The target was a DUF433 domain-containing protein from Aurantimonadaceae.

Target sequence (possibly a single domain of the protein): MAIEPKDVMSCDPGVVSGAVVFRGTRVSVDALFDNLADGMSLGDFFECFPTVQPWQVEEALMLAKREIIGAMKVSSDGKALASA

Starting antibody Fv, with VH and VL each numbered sequentially: VH: DVQLQESGPSLVKPSQTLSLTCSVTGDSIKGHGWSWIRKFPGNRLEYMGFVAGKSYTNYNPSLKSRISITRDTSKNQYYLDLNSVTTEDTATYYCANPPYGYWGQGTLVTVSA VL: DIVLTQSPATLSVTPGNSVSLSCRASQSVGTLLHWYQQKSHESPRLLIKYASESLSGIPSRFSGSGSGTDFTLSINSVETEDFGMYFCQQINDDPRTFGGGTKLEIK

In silico complex, binder last:
């Protein structure tokens, strides 16, 4: 079953100046991806940001996976069709 | 064996900026959160904030815009800058990665005219 | 800010006896509360994570319990090396805050 972004995260002008945060927290979704790219383990992430639930991180990663793979497939298909 | 060591002045005059360095050995500072915590005379502890990643910071609102915590991964160091100090900023300052139990030995900074 | 009230401020105990230290939060912090020990001239030492989680290298005589607003650190059969300051810390809300501490001293 696909989880929609609004189930995992929220965007409210009154919370972190409208940043996309994990729902129910003041932790931006950017914090997850920026720190993973910096080499932070998920264990360290949860220690630094303890209000974020493991299921929210799991779903955010699945959403990101879907978007990345989908974008690559659209680029390949679209480029080939345009050439044809 | 990760080790943290604070360095910087032990005496700072009021209105100046307190600048401290934490040198980390035994592991890279990349991929971890790094904190500053201070202990006032009378044993009161205050969590000042942390830095993680390239630019993520979390600061105690009581320090408002006076505080800056930054890192330099090429030197494996992170820093505390506290502007416009007063005698009430006299404390022992610790650098720490508290979830893993890593703390520096602490450095006493006295703010006095 | 969440205020953590530790009681008693000082606890005198004869080695071998057991004690309990209290930490009360001004609002619920769930289980996001840690306990630290700090001896004279030393850095704080993490004893208990997340209210009750045991840590490698910490003697089993230390245990934690509680959730919400009421938390307890228990020390069974206090040893002479246990004397010092004990602090609770909440990490649920920013800023993270510490309690005022309990001094454990020899009776």
């Amino acid at each position: 079953m696909a989880i929609e972004p609004k189930d995992v995260m929220s965007c409210d002008p009154g919370v972190v100046s409208g940043a996309v945060v994990f729902r129910g927290t003041r932790v931006s979704v950017d914090a997850l991806f920026d720190n993973l790219a910096d080499g932070m383990s998920l264990g360290d992430f949860f220690e630094c940001f303890p209000t974020v639930q493991p299921w929210q991180v799991e779903e955010a990663l699945m959403l990101a996976k879907r978007e990345i793979i989908g974008a690559m497939k659209v680029s390949s298909d679209g480029k080939a069709l345009a050439s044809a | 064996d990760v080790q943290l060591q604070e360095s910087g002045p032990s005496l700072v005059k009021p209105s100046q900026t307190l600048s401290l360095t934490c040198s980390v050995t035994g592991d890279s500072i990349k991929g971890h959160g790094w904190s500053w915590i201070r202990k006032f005379p009378g044993n009161r502890l205050e969590y000042m904030g942390f830095v993680a990643g390239k630019s993520y910071t979390n600061y105690n609102p009581s320090l408002k815009s006076r505080i800056s915590i930054t890192r330099d991964t090429s030197k494996n160091q992170y820093y505390l800058d506290l502007n416009s100090v007063t005698t009430e900023d006299t404390a022992t300052y610790y650098c720490a990665n508290p979830p893993y139990g890593y703390w520096g030995q602490g450095t006493l900074v006295t703010v006095s005219a | 800010d969440i205020v953590l009230t530790q009681s008693p401020a000082t606890l005198s105990v004869t080695p071998g006896n057991s004690v309990s230290l209290s930490c009360r939060a001004s609002q619920s912090v769930g289980t996001l509360l840690h306990w630290y020990q700090q001896k004279s001239h030393e850095s704080p030492r993490l004893l208990i994570k997340y209210a009750s989680e045991s840590l490698s290298g910490i003697p089993s005589r230390f245990s934690g319990s509680g959730s919400g607003t009421d938390f307890t650190l228990s020390i069974n059969s206090v040893e002479t090396e246990d004397f010092g300051m004990y602090f609770c810390q909440q990490i649920n809300d920013d800023p993270r805050t510490f309690g005022g501490g309990t001094k454990l001293e020899i009776k």

All structures and binding outcomes here were computed, so every verdict reflects a predicted interface and none a measurement.

The first variant combined VH p.Tyr100Asn with VL p.Leu32Glu, p.Lys49Tyr and p.Ile91Trp. It came out behind the starting design, which remained the template. VH Tyr100 had hydrogen-bonded to target Asp44, VL Lys49 had formed a salt bridge with target Glu47, and VL Leu32 had rested against target Pro50. None of their replacements kept a stable contact, and VL Trp91 only grazed the proline that Ile91 had covered. New hydrogen bonds appeared elsewhere, but removing a positive charge and adding a negative one probably suited this acidic surface poorly.

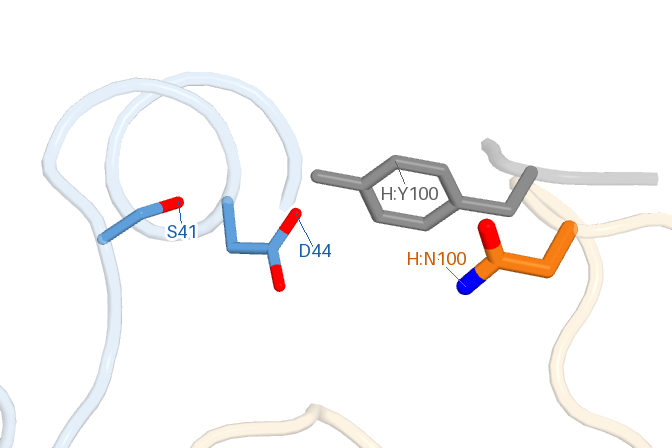
VH p.Tyr100Asn is shown with target Ser41 and Asp44, with the old side chain in gray, the new one in orange and target residues in blue. Dashes in these pictures mark polar contacts in a single prediction; the text counts only contacts that most of the models share.

With VH p.Tyr56Leu and p.Pro99Gly plus VL p.Asn92Leu and p.Arg96Lys, the modelled interface deteriorated. VH Leu56 kept the tyrosine's contacts with target Ala31 and Phe49, and VL position 92 stayed peripheral. The visible losses were in the CDR3 loops: VH Gly99 lacked the ring that had leaned on target Glu47, and VL Lys96 dropped the arginine's hydrogen bond to the backbone of target Cys48. Either could have contributed.

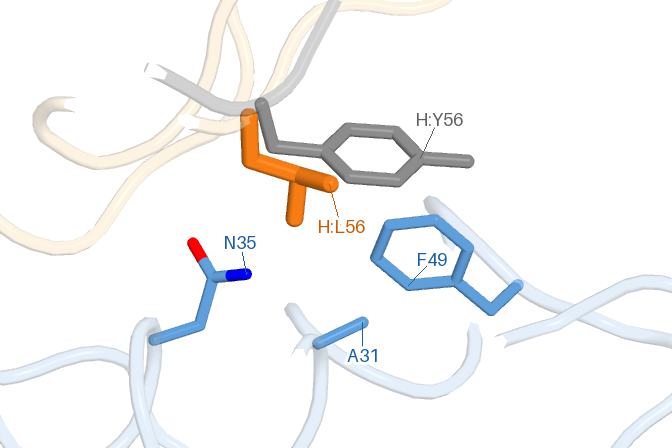
VH p.Tyr56Leu is shown with target Ala31, Asn35 and Phe49.

Next came VH p.Gly31Leu, p.Gly33Ala, p.Gly53Ser and p.Tyr100Ser, together expected to give a weaker binder. VH Ala33 gained contact with target Cys48, and VH Ser53 added hydrogen bonds to target Asp34 and Asp38. However, the backbone of VH Gly31 in CDR-H1 had been hydrogen-bonded to Asp38, including to its backbone, whereas Leu31 simply lay against target Gly39. VH Ser100 also let go of target Asp44, and VL Tyr50 lost its bond to target Glu47. The new contacts apparently could not repay those losses.

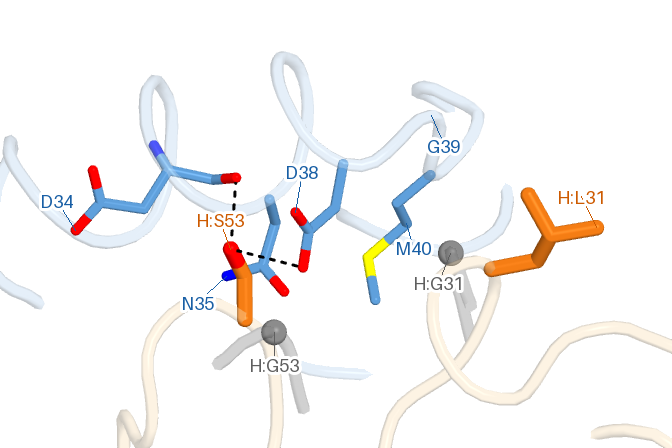
VH p.Gly31Leu and p.Gly53Ser are shown with target Asp34, Asn35, Asp38, Gly39 and Met40.

The single edit VL p.Asn92Gly left the prediction essentially level, and the template stayed as it was. Both asparagine and glycine only brushed target Thr51, suggesting that this CDR-L3 side chain contributed little.

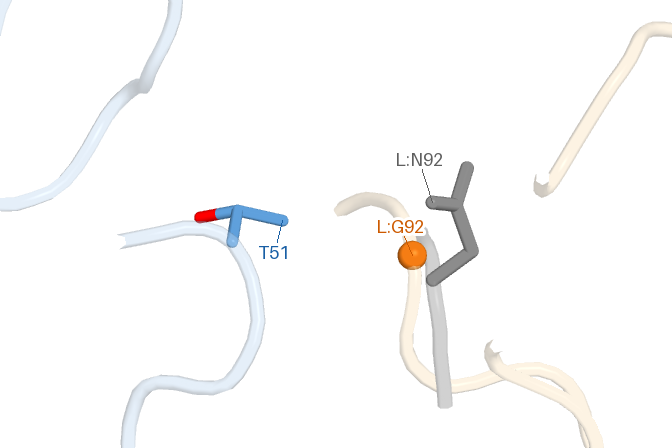
VL p.Asn92Gly is shown with target Thr51.

A variant carrying VH p.Gly31Ile, p.Ala52Val and p.Gly53Ser with VL p.Ile91Val fell behind in the prediction. VH Val52 reached more of the target than alanine had, meeting Asn35, Met40, Cys48 and Phe49, and VL Val91 still covered target Pro50. But VH Ile31 lost the backbone bonds to target Asp38, VH Ser53 lacked the glycine's bond to target Asn35, and VH Phe50 came away from Cys48. Added bulk may have kept these loops from settling closely.

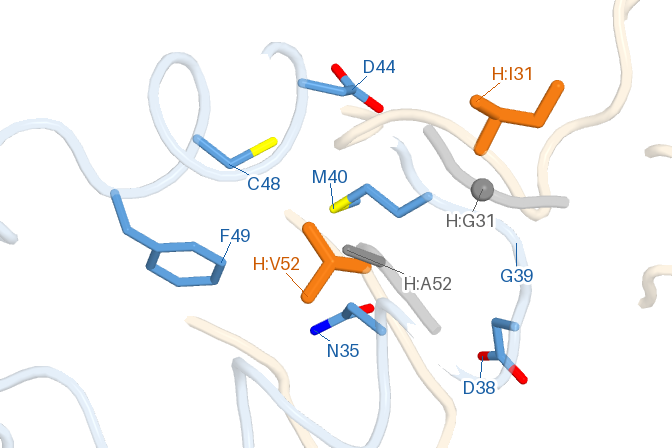
VH p.Gly31Ile and p.Ala52Val are shown with target Asn35, Asp38, Gly39, Met40, Asp44, Cys48 and Phe49.

VH p.Ala52Tyr, p.Tyr56Trp and p.Tyr100His, together with VL p.Tyr50Lys, also made the modelled interface deteriorate. The larger CDR-H2 rings found partners: Tyr52 met target Asn35 and Phe49, while Trp56 spread over target Ser28, Asp30, Ala31 and Asp34, hydrogen-bonding to the last. VH His100 preserved the bond to target Asp44. Against that, VL Lys50 did not take over the tyrosine's hold on target Glu47, and VH Phe50 again lost target Cys48. Crowding was a possible cause, though no edit could be blamed individually.

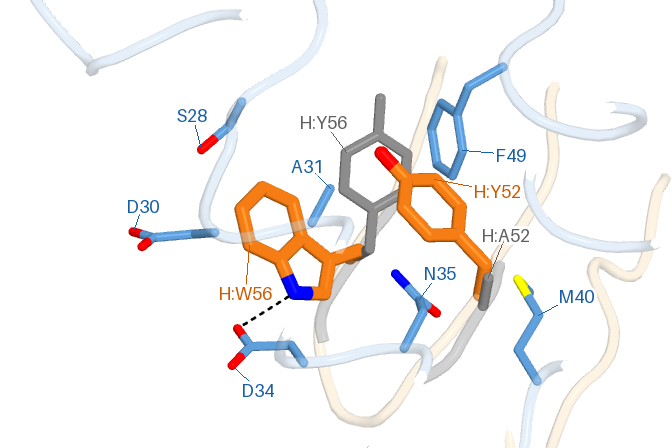
VH p.Tyr56Trp and p.Ala52Tyr are shown with target Ser28, Asp30, Ala31, Asp34, Asn35, Met40 and Phe49.

On its own, VH p.Tyr56Ile came out ahead in the prediction and became the template. The tyrosine had lain against target Ala31 and Phe49. In this model isoleucine kept only Ala31, while nearby VH Lys54 gained contact with target Asp34. A smaller side chain may have let CDR-H2 sit more comfortably against the target helix, but the contacts alone did not clearly explain the gain.

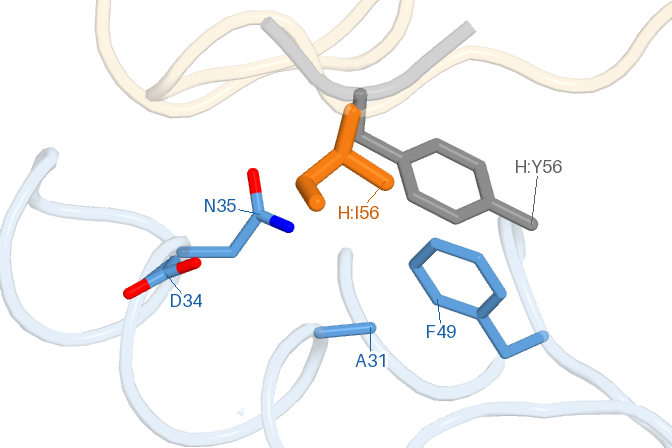
VH p.Tyr56Ile is shown with target Ala31, Asp34, Asn35 and Phe49.

Adding VH p.Gly31Asp to that template was expected to give a much weaker binder. The glycine backbone had bonded to target Asp38, but with aspartate the complex could not be placed reliably, so there were no new contacts to read. Charge repulsion was plausible, although uncharged leucine and isoleucine had also lost the bonding. A lack of room for a side chain, or a need for glycine's backbone flexibility, would fit all of them.

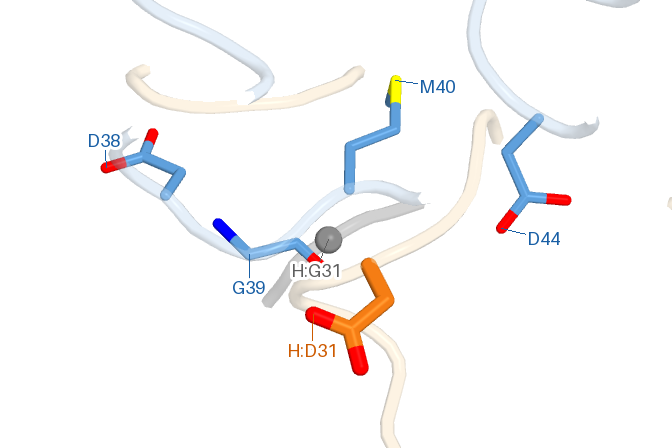
VH p.Gly31Asp is shown with target Asp38, Gly39, Met40 and Asp44.

When VH p.His32Lys and p.Tyr100Lys were combined with VL p.Tyr50Val and p.Arg96Trp, the modelled interface improved, and all four edits were carried into the template. VH Lys100 in CDR-H3 replaced the tyrosine's hydrogen bond to target Asp44 with a salt bridge. VL Trp96 gave up the arginine's bond to the target Cys48 backbone and lay against target Pro50, a favorable type of pairing between an aromatic ring and proline. Meanwhile, VH Lys32 lost the histidine's bond to Asp44, and VL Val50 no longer engaged target Glu47. The charge pair and ring contact may have outweighed these losses, but neither was tested alone.

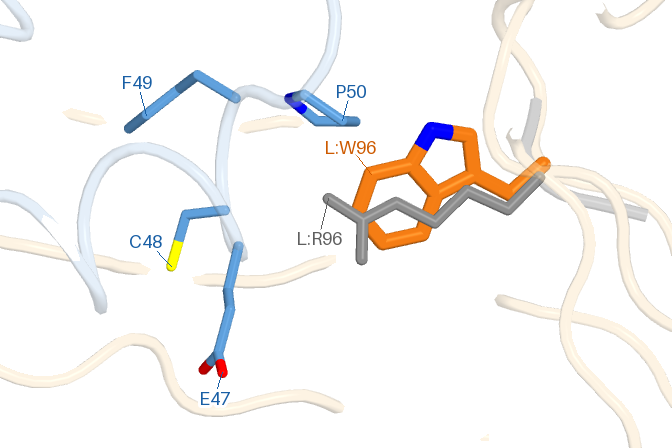
VL p.Arg96Trp is shown with target Glu47, Cys48, Phe49 and Pro50.

VH p.Ala52His put the design far behind the new template in the prediction. Alanine had only skimmed target Asn35 and Met40, whereas histidine hydrogen-bonded to Asn35 and pressed against target Phe49. VH Ile56, which touched Phe49 in the current template's model, lost that contact. Valine and tyrosine at position 52 had also added contacts in variants that fell behind, so this site probably had little spare room.

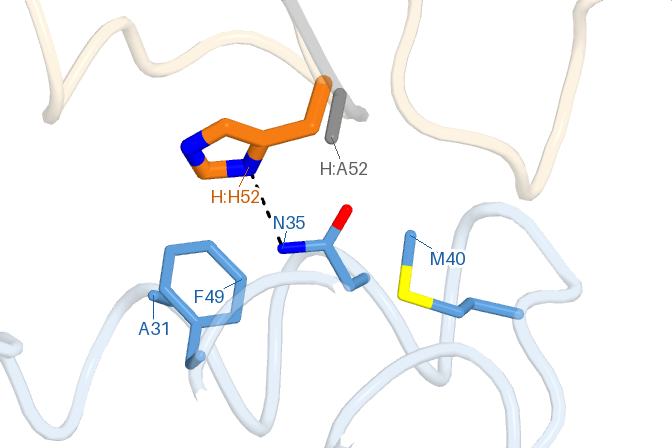
VH p.Ala52His is shown with target Ala31, Asn35, Met40 and Phe49.

The combination of VH p.Gly31Asn, p.Phe50Val and p.Pro99Asn with VL p.Asn92Ser was expected to be a far weaker binder. No dependable bound arrangement emerged. In the template, VH Gly31 had bonded to target Asp38, VH Phe50 had covered target Cys48 and Phe49, and VH Pro99 had rested on target Glu47. Changing all three CDRs of VH at once probably removed too much support.

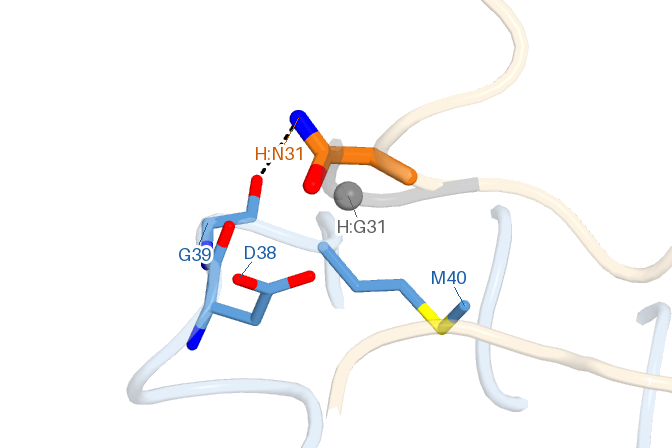
VH p.Gly31Asn is shown with target Asp38, Gly39 and Met40.

VH p.Ile56Asn made no appreciable difference to the prediction and was not retained. Isoleucine had contacted target Ala31, Asp34 and Phe49 in the template, while asparagine kept only Ala31. That tolerance suggested the earlier gain owed more to removing tyrosine than to specific hydrophobic contacts from isoleucine.

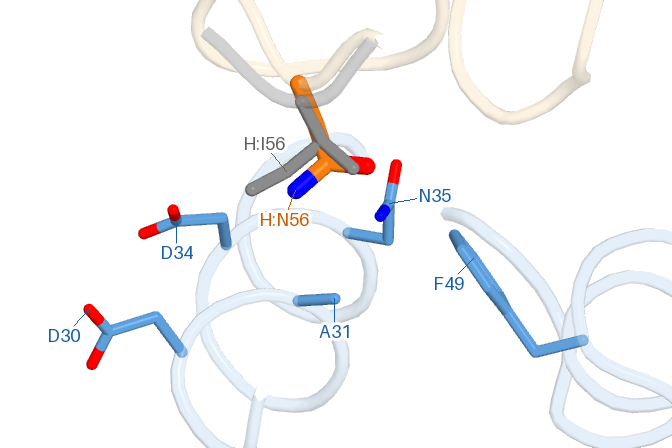
VH p.Ile56Asn is shown with target Asp30, Ala31, Asp34, Asn35 and Phe49.

With VH p.Lys30Arg, the modelled interface held steady, so lysine stayed. Arginine turned a simple contact with target Asp38 into a salt bridge. VH framework residue Arg71 already paired with that aspartate, which may explain why another charged partner added little.

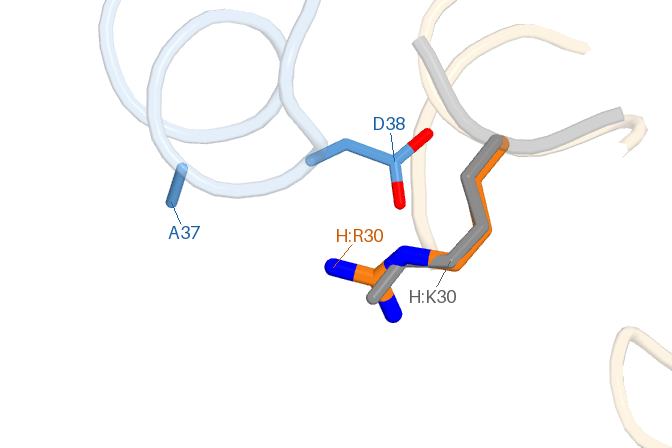
VH p.Lys30Arg is shown with target Ala37 and Asp38.

VH p.Gly31Asp, p.Phe50Leu and p.Gly53Ser, joined by VL p.Ile91Arg, made the modelled interface deteriorate sharply. VH Asp31 lay against target Gly39 without the backbone bonds to Asp38, and VH Leu50 kept target Cys48 but lost Phe49. VL Arg91 exchanged contact with target Pro50 for a bond to the Glu47 backbone. VH Ser53 again added hydrogen bonds to target Asp34 and Asp38 without rescuing the design. The position 31 edit was a likely contributor, given its effect alone.

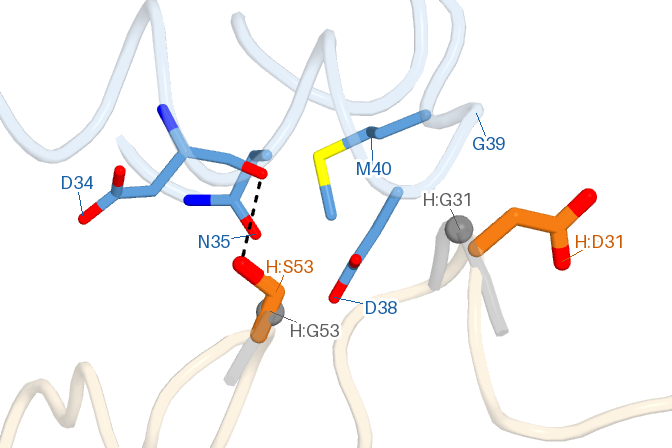
VH p.Gly31Asp and p.Gly53Ser are shown with target Asp34, Asn35, Asp38, Gly39 and Met40.

Tested by itself, VH p.Gly31Ile came out far behind in the prediction. Isoleucine rested on target Gly39 and lost the backbone bonds to target Asp38. The disruption spread: VH Arg71 lost its salt bridge to Asp38, VH Gly53 its bond to target Asn35, and VH Ile56 its contact with target Phe49. New contacts from VH Lys54 and VL Leu32 did not compensate. Since a neutral side chain was this costly, glycine itself seemed to enable the close approach.

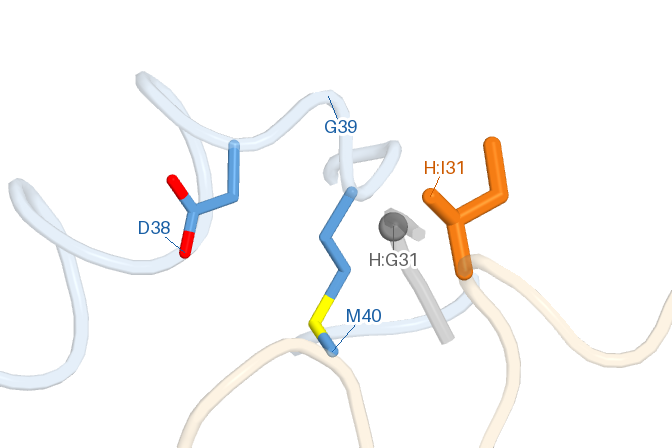
VH p.Gly31Ile is shown with target Asp38, Gly39 and Met40.

The best design overall carried VH p.His32Lys, p.Tyr56Ile and p.Tyr100Lys with VL p.Tyr50Val and p.Arg96Trp. It was expected to be a stronger binder than the start, and its interface was predicted with moderate confidence.

Final sequences: VH: DVQLQESGPSLVKPSQTLSLTCSVTGDSIKGKGWSWIRKFPGNRLEYMGFVAGKSITNYNPSLKSRISITRDTSKNQYYLDLNSVTTEDTATYYCANPPKGYWGQGTLVTVSA VL: DIVLTQSPATLSVTPGNSVSLSCRASQSVGTLLHWYQQKSHESPRLLIKVASESLSGIPSRFSGSGSGTDFTLSINSVETEDFGMYFCQQINDDPWTFGGGTKLEIK

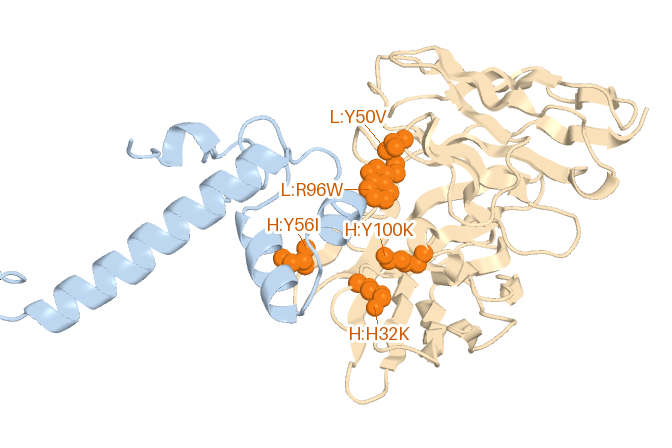
The whole final complex is shown with the target in pale blue, the binder in pale orange and side chains that differ from the start as orange spheres.

For this target, the predictions favored close backbone contact, positive partners for its acidic residues and nonpolar cover for its Cys48 to Pro50 stretch. The clearest preference was for VH Gly31 against target Asp38, accompanied by VH Arg71 and by VH Gly53 at target Asn35. The best design paired VH Lys100 with target Asp44 and VL Lys49 with target Glu47, which VH Pro99 also touched. VH Phe50 covered target Cys48 and Phe49, while VL Leu32, Ile91 and Trp96 met target Pro50, although these roles were never isolated by single edits.

VH position 56 did equally well with isoleucine or asparagine, VH position 30 accepted lysine or arginine, and VL position 92 tolerated glycine. The predictions argued against replacing VH Gly31 or enlarging VH Ala52, and extra contacts did not help when established ones around target Asp38 and Phe49 were lost.